Reading a minibinder's interface with PsiF

A tyrosine sits in a loop between helices of the phosphate starvation-inducible protein PsiF from Steroidobacter, offering an aromatic ring right beside a charged lysine. This protein is our target, and the binder is a helical miniprotein of 79 residues.

The target sequence is: MQPLCRSTALAVLVLLGAVPGYAAEEQAMQQKMADCSAQAQAQNLIGDVHESFMKMCMDPKYKSASQQEMLKKCHISASAQDFKGDALHQFMNTCMKQ

The starting binder is: SEIDPMIIILESIKSKDDPATRKKIEKAIELFRKIKESNDIEEYAEEVLDALFDVLDSTGSTLVMYVIINFYRLVADNQ

This is the structural model for those sequences.
Amino acid sequence: MQPLCRSTALAVLVLLGAVPGYAAEEQAMQQKMADCSAQAQAQNLIGDVHESFMKMCMDPKYKSASQQEMLKKCHISASAQDFKGDALHQFMNTCMKQ
Amino acid sequence: SEIDPMIIILESIKSKDDPATRKKIEKAIELFRKIKESNDIEEYAEEVLDALFDVLDSTGSTLVMYVIINFYRLVADNQ
Repeated sequence: MQPLCRSTALAVLVLLGAVPGYAAEEQAMQQKMADCSAQAQAQNLIGDVHESFMKMCMDPKYKSASQQEMLKKCHISASAQDFKGDALHQFMNTCMKQ
Repeated sequence: SEIDPMIIILESIKSKDDPATRKKIEKAIELFRKIKESNDIEEYAEEVLDALFDVLDSTGSTLVMYVIINFYRLVADNQ
């Protein structure tokens, strides 16, 4: 009778180390850094200006693309209505919160 | 200080070609400095926004849009 070769294949279960959450967080941060760096490079920002821009762009509360689009839309609408001073600020506060 | 990055950006875009635009930018910088000295954002918020929109109208600058957006967030966080 031949002995069956028994490798304890149960040790193969150590493959549970991949956690999708960790990879997704790192990838999102790398993407944001790449986007901010590309914008800084497109404007030829260097030195203190580059650092200052990156600080604002990398802020977790800042979603630059959508907020810039909203600012453009709100400002165009305010200008079309000839809002100034307090009326402008009240309109922009409401419009920017959408 | 969260104000310093905004001042640095505005200094970088001061127009050498258009004295009227440079004056608008210098006004905005002056107001940010008053915020730093007084540590009172709400007192100057309307004047800052007026000055920044004047700069945006004159320049169309994406950097000025960044400053405006970040200033709105700073005002909201200070309430």

All structures and outcomes described here are a structural model's predictions, plausible but never checked by measurement.

At the start, the binder's helix 4 runs past that tyrosine, target Y62, touching target F53 and M56 on one side and Q68 and L71 on the other. Binder helix 1 lies against the target around V49 and S52, and helix 3 reaches target H75, H89 and M92. Each design is made from, and compared with, the best one so far, called the parent. Replacements always refer to the binder.

The first design is mutant I8Q, and its predicted target binding is diminished. In helix 1, binder I8 rests against target D48, V49 and S52. With glutamine there, the binder has no reliable placement. Putting a polar amide where a branched hydrocarbon covers the target's valine probably costs useful hydrophobic contact. The starting binder remains the parent.

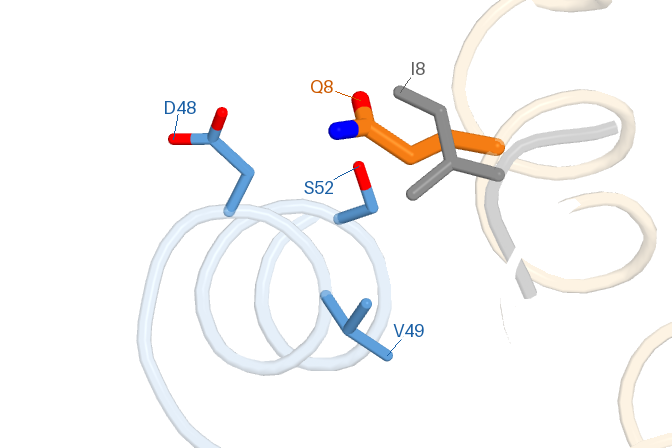
I8Q is shown beside target D48, V49 and S52, with the old side chain gray, the new one orange and target residues blue. The close-ups each come from a single predicted structure, whose polar contacts are dashed; the text counts only contacts that most of the models share.

For the binder carrying E46D, the modelled association is on par with the parent's. Binder E46, in helix 3, touches target H89 but lies near the negative charge of target D86. The shorter aspartate keeps the histidine contact and no longer sits close to that acid. This brings no evident benefit, and the replacement is not kept.

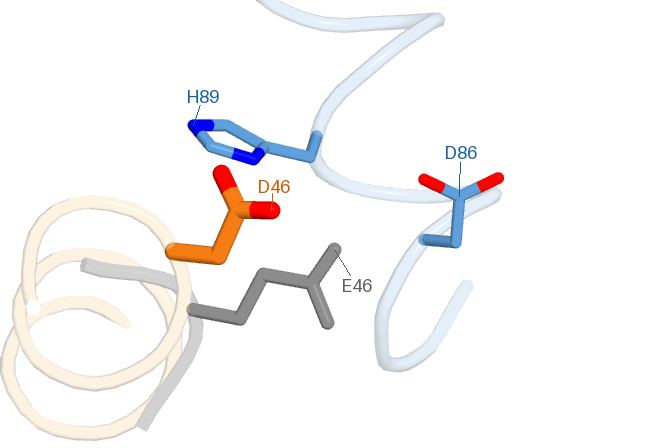
E46D is shown with target D86 and H89.

Predicted affinity after L49F, D50E, F53L and L56Q stands far below that of the parent. All lie in helix 3, where binder L49 meets target H89 and binder F53 lies against target L71, H75 and M92, while binder D50 and L56 only graze the surface. The variant cannot be placed with confidence. Losing the aromatic ring at 53 or adding bulk at 49 could be responsible, but the effects cannot be separated. All four are dropped.

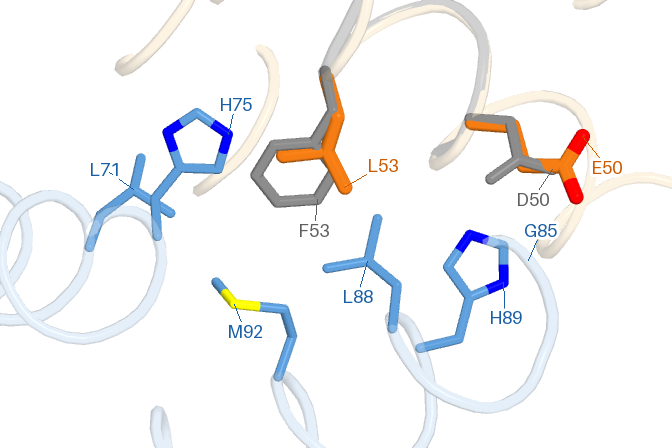
F53L and D50E are laid onto the parent's pose beside target L71, H75, G85, L88, H89 and M92.

Swap in M65I and Y72M, and the design ends up a stronger binder in the prediction. In helix 4, isoleucine 65 touches the same target residues as the methionine it replaces: Q68, L71 and K72. Binder Y72 only brushes the target, whereas M72 settles against target M92 and N93, perhaps because a flexible chain fits where a rigid ring does not. Helix 3 also gains contacts: binder L49 meets target L88, binder D50 hydrogen-bonds to the backbone of target G85, and binder D54 forms a salt bridge with target K84. Neither replacement can take sole credit, and both enter the new parent.

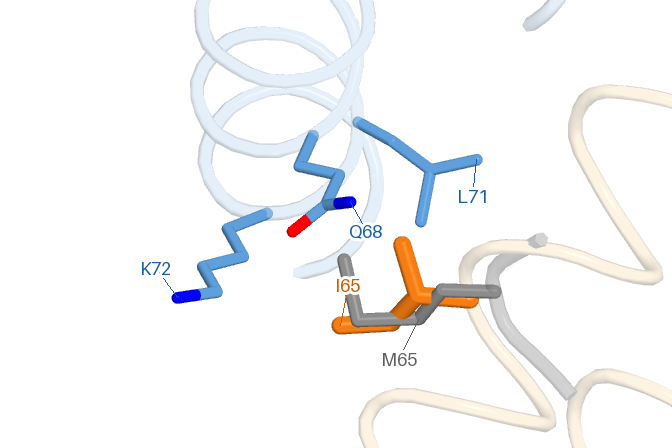
M65I is shown with target Q68, L71 and K72.

The M72S variant shows poorer predicted binding. Serine makes no lasting contact where binder M72 reaches target M92 and N93, and binder L49 also loses target L88. A small polar side chain seems too short to span this gap, so methionine stays.

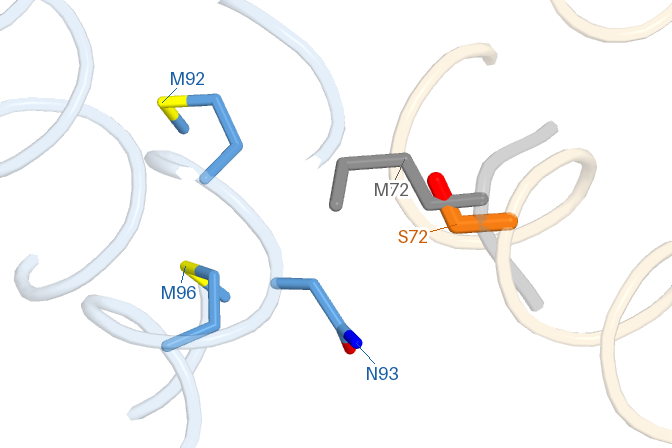
M72S is shown with target M92, N93 and M96.

The D50E variant is expected to keep the affinity of the parent. Glutamate preserves the hydrogen bond to the backbone of target G85 and leans against target K84, while binder D54 loses its salt bridge to that lysine. The gain and loss may cancel, or both may matter little. The parent keeps D50.

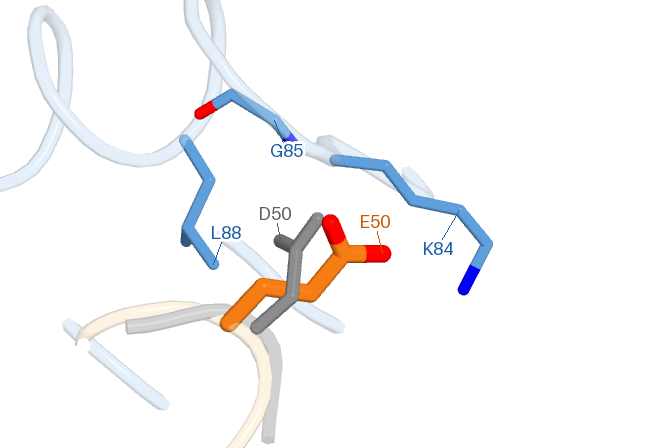
D50E is shown with target K84, G85 and L88.

In the mutant with D54E and D57F, computed target binding is greatly diminished. These helix 3 aspartates make polar contacts in the parent: binder D54 pairs with target K84, and binder D57 hydrogen-bonds to target H75. Glutamate moves the first charge outward and phenylalanine cannot supply the hydrogen bond, but without a dependable structure for the variant, the cause stays open. Neither replacement is kept.

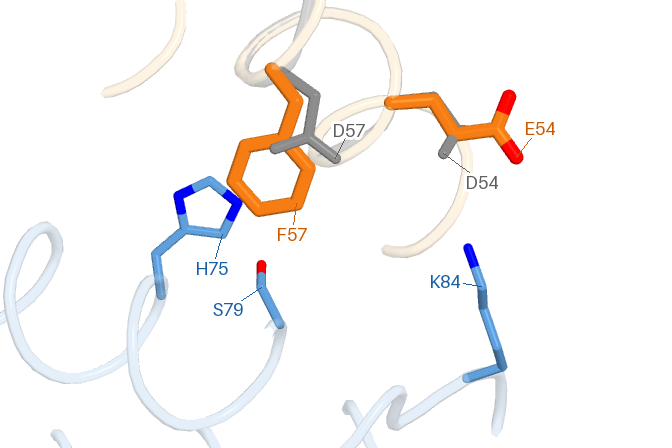
D57F and D54E are laid onto the parent's pose beside target H75, S79 and K84.

For the binder carrying L49V, D57W, I65M and I68V, predicted association is strongly disfavored relative to the parent. The valines shorten binder L49, which touches target L88 and H89, and binder I68, which touches target L71. Tryptophan puts a large ring in place of the hydrogen-bond partner of target H75, and binder position 65 reverts to methionine. No trustworthy bound arrangement emerges. Thinner hydrophobic packing on both helices is one possible reason, and the parent stands.

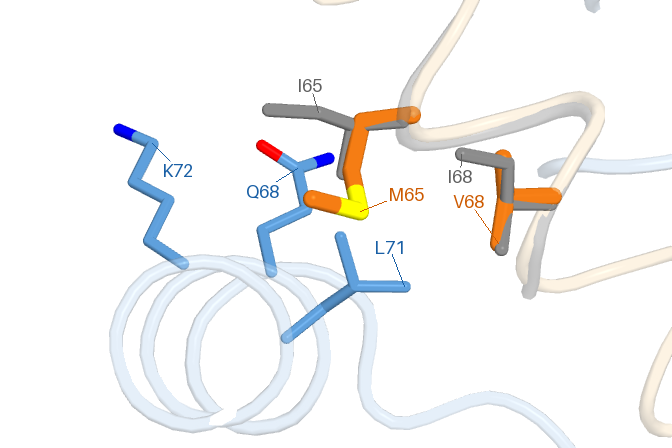
I65M and I68V are laid onto the parent's pose beside target Q68, L71 and K72.

Modelled affinity after Y66L stands far above that of the parent. Binder Y66, in helix 4, lies against target F53 and C57. Leucine keeps target F53 and, in place of C57, engages target M56 and Y62. This nonpolar patch apparently suits an aliphatic side chain better than a bulky ring tipped with a hydroxyl. Because the replacement comes alone, the gain belongs to it, and this design becomes the parent.

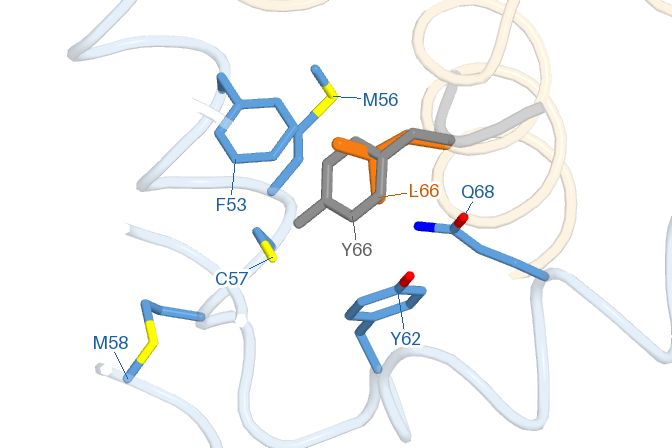
Y66L is shown with target F53, M56, C57, M58, Y62 and Q68.

Swap in R73N, and the binder is predicted to hold the target more tightly. Binder R73, further along helix 4, forms a salt bridge with target D59 and rests against target K61. Asparagine gives up the bridge but keeps the lysine contact, and binder D77 now packs against that lysine too. Removing a long, positive side chain from beside another positive one may be worth more than the bridge. N73 is carried forward.

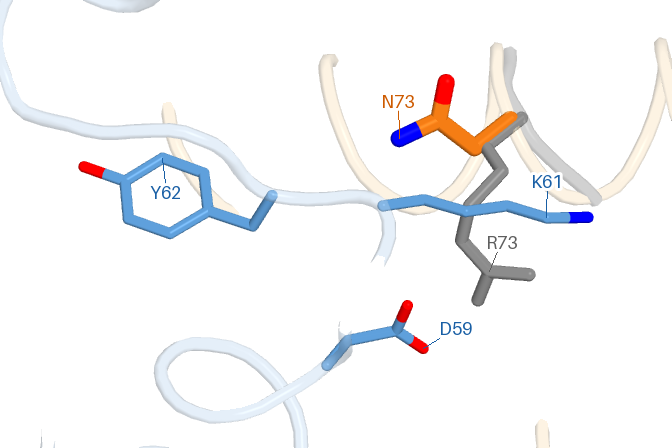
R73N is shown with target D59, K61 and Y62.

The variant with I8W and I69N shows much poorer computed binding. Tryptophan only skims target V49 and S52, where binder I8 sits snugly. In helix 4, binder I69 spans target Y62, Q67, Q68 and L71, of which asparagine retains just Y62. Binder P5, V67 and D77 lose contacts as well. Both replacements plausibly do harm, one through bulk and the other through polarity, and both are discarded.

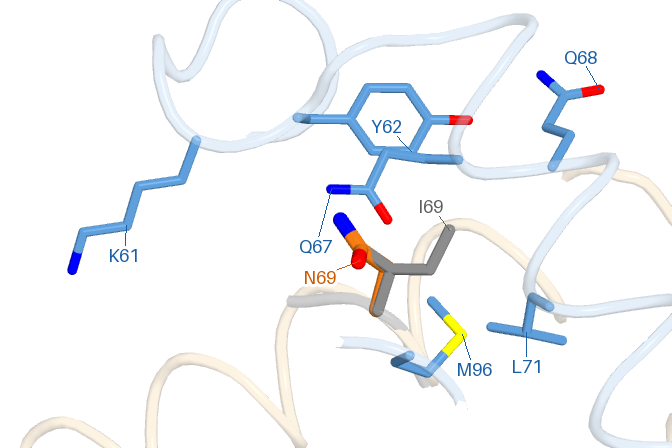
I69N is shown with target K61, Y62, Q67, Q68, L71 and M96.

The variant with I9V, E46N, F53Y and T62S is expected to gain affinity for the target. Binder N46 removes a negative charge near target D86 and hydrogen-bonds to target H89. The ring at binder position 53 trades target H75 for H89 while keeping L88 and M92. In helix 1, binder V9 retains target S52 and M56 but loses target F53, and binder S62, like the threonine before it, hardly meets the target.

Elsewhere, binder D50 moves its hydrogen bond from target G85 to H89, and binder N70 and N73 bond to the backbones of target M56 and K61. Binder L49 loses target L88, and binder D54 loses its salt bridge. Better polar pairing around target H89 is a reasonable explanation, though no replacement is isolated. All four pass into the new parent.

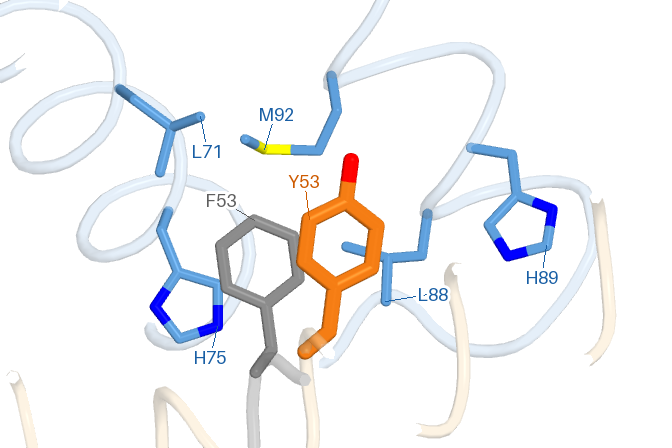
F53Y is shown with target L71, H75, L88, H89 and M92.

In the mutant with V9L, L56I, S62R and L66Y, predicted target binding is sharply diminished. Binder L9 exchanges target S52 for F53, and binder I56 still touches target H75. Binder R62 brings a positive charge close to target K72. Binder Y66 hydrogen-bonds to target Q39 and Q68 but leaves target M56, and binder N46 loses its bond to target H89. Reversing Y66L and adding charge repulsion are the likeliest causes. Notice that new hydrogen bonds do not guarantee an improvement. The parent is unchanged.

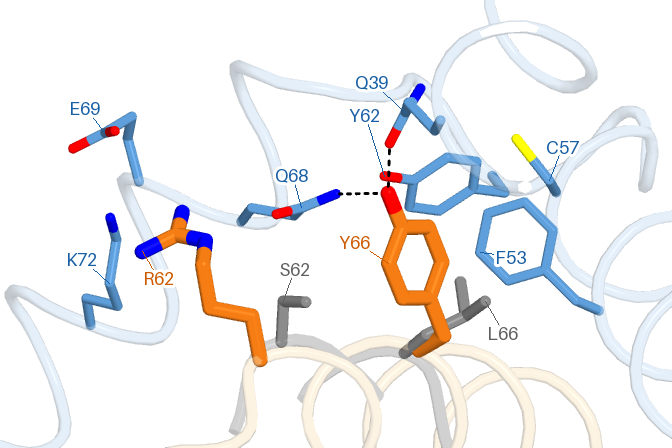
L66Y and S62R are shown with target Q39, F53, C57, Y62, Q68, E69 and K72.

For the binder carrying I65S, computed association is on par with the parent's. Binder I65 covers target Q68, L71 and K72, while serine reaches only Q68. Binder I69 also loses target L71, and binder L49 and Y53 lose target H89. In return, binder S62 and the backbone of binder G60 hydrogen-bond to target K72, which may offset the lost packing. The parent retains isoleucine.

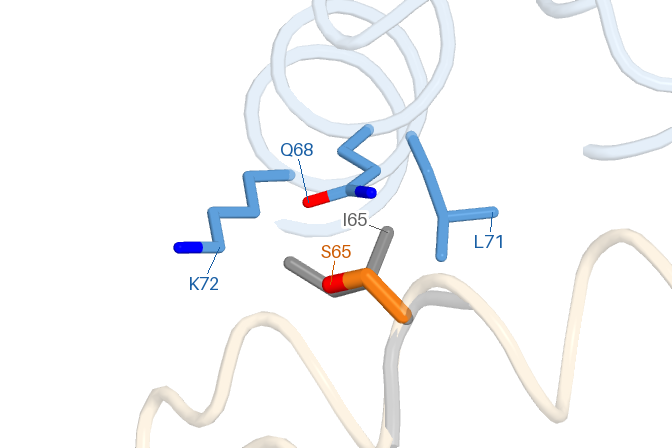
I65S is shown with target Q68, L71 and K72.

Predicted affinity after D57Y stands level with that of the parent. The aspartate's hydrogen bond to target H75 gives way to a ring lying against target H75 and S79, and the backbone of binder Y53 now bonds to that histidine. Position 57 can therefore accept a ring, so aromatic character alone is unlikely to explain the earlier designs containing D57F or D57W. D57 stays.

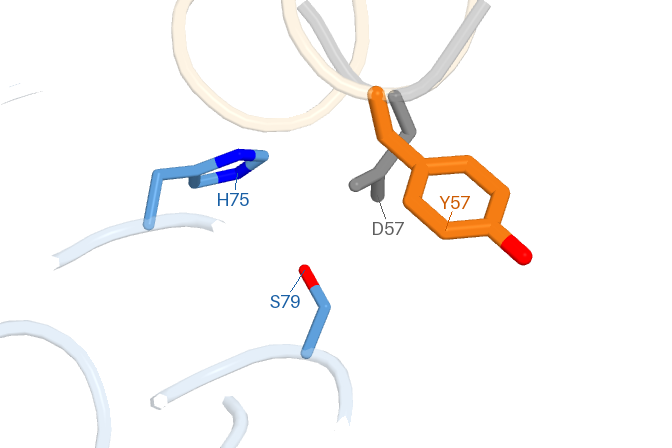
D57Y is shown with target H75 and S79.

Swap in N46F, D50N, Y53L and I69F, and the design ends up a far weaker binder in the model. Binder positions 46 and 50 both lose their hydrogen bonds to target H89, and binder L53 touches target H75 and L88 but leaves H89 and M92. Binder F69 reaches target K61 and M96 at the expense of Q68 and L71, while binder N70 and N73 lose their bonds to the target backbone. Disruption along both helices probably contributes, and nothing is carried forward.

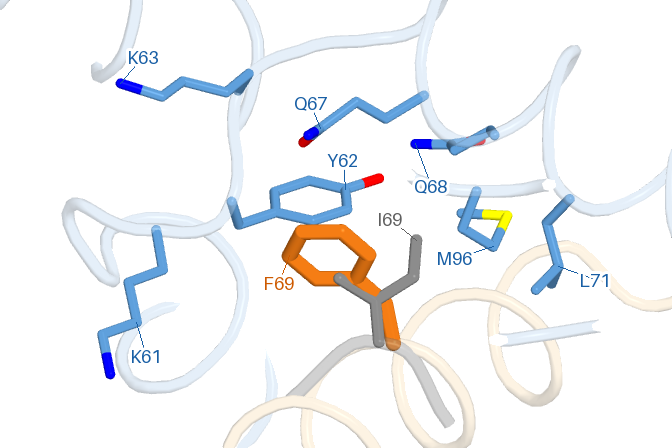
I69F is shown with target K61, Y62, K63, Q67, Q68, L71 and M96.

The variant with D57E, L63I, I69M and N73Q shows poorer predicted binding. Binder E57 gains a salt bridge with target K84 but no longer hydrogen-bonds to target H75. Along helix 4, binder I63 loses target F53, binder M69 loses target L71, and binder Q73 lacks the bond to the backbone of target K61. Binder N70 also loses its hydrogen bond, and binder M72 leaves target N93. Each replacement looks conservative, yet small mismatches in shape may add up. The parent is retained.

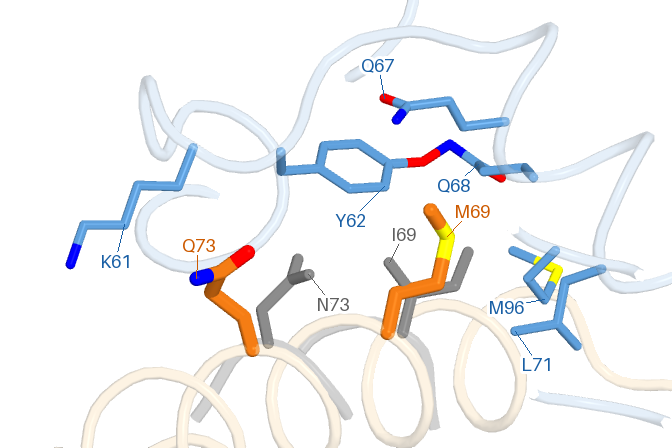
I69M and N73Q are shown with target K61, Y62, Q67, Q68, L71 and M96.

The L66M variant is expected to keep the affinity of the parent. Methionine touches target F53, M56, C57 and Y62, just as leucine does in this parent. The backbone of binder S62 gains a hydrogen bond to target Q68, while binder L49, L63 and I69 give up some packing. The patch seems to accept either nonpolar, ring-free side chain, and leucine stays.

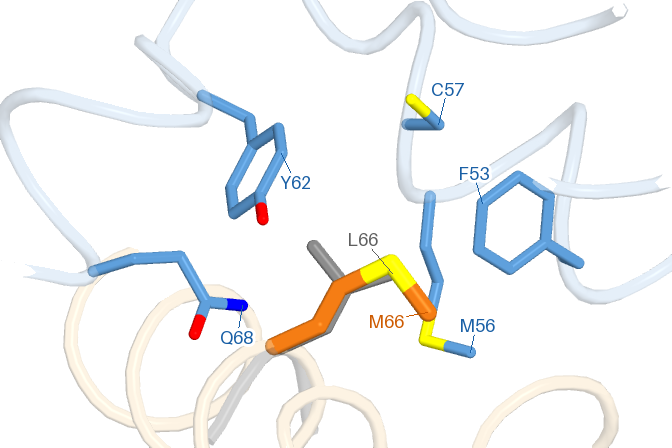
L66M is shown with target F53, M56, C57, Y62 and Q68.

The best design overall is thus the parent formed when I9V, E46N, F53Y and T62S join M65I, Y72M, Y66L and R73N. It is predicted to bind far better than the starting binder, and its interface is modelled with confidence.

Its sequence is: SEIDPMIIVLESIKSKDDPATRKKIEKAIELFRKIKESNDIEEYANEVLDALYDVLDSTGSSLVILVIINFMNLVADNQ

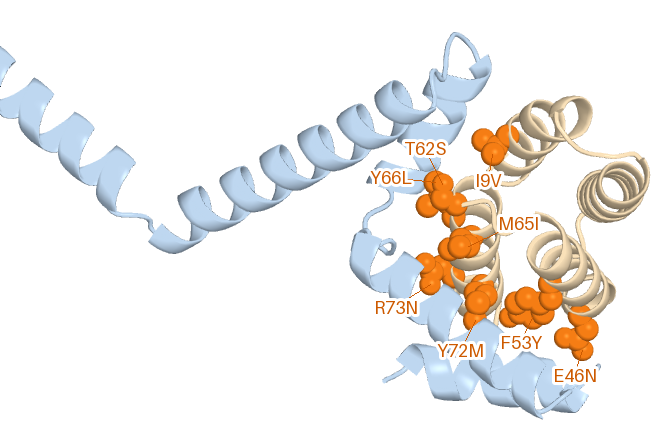
The whole final complex is shown with the target pale blue, the binder pale orange and the side chains that differ from the start as orange spheres.

The predictions favor a binder whose helix 4 carries the center of the interface. The clearest preference is for leucine or methionine, rather than tyrosine, at binder position 66, against target F53, M56, C57 and Y62. Single replacements also favor methionine over serine at binder position 72, reaching toward target N93, and asparagine over arginine at 73, beside target K61. Binder L63, I68 and I69 extend the hydrophobic face and appear worth keeping, although they are only ever changed in company with other positions.

On the flanks, the predictions favor isoleucine at binder position 8 against target V49. Combined replacements suggest an aromatic ring at binder position 53 against target L88 and M92, and hydrogen-bonding side chains at 46 and 50 facing target H89. Binder positions 57 and 65 have some latitude, accepting tyrosine and serine respectively. The disfavored designs suggest avoiding amides or large rings at binder positions 8 and 69, leucine at 53, and positive charge close to target K61 or K72.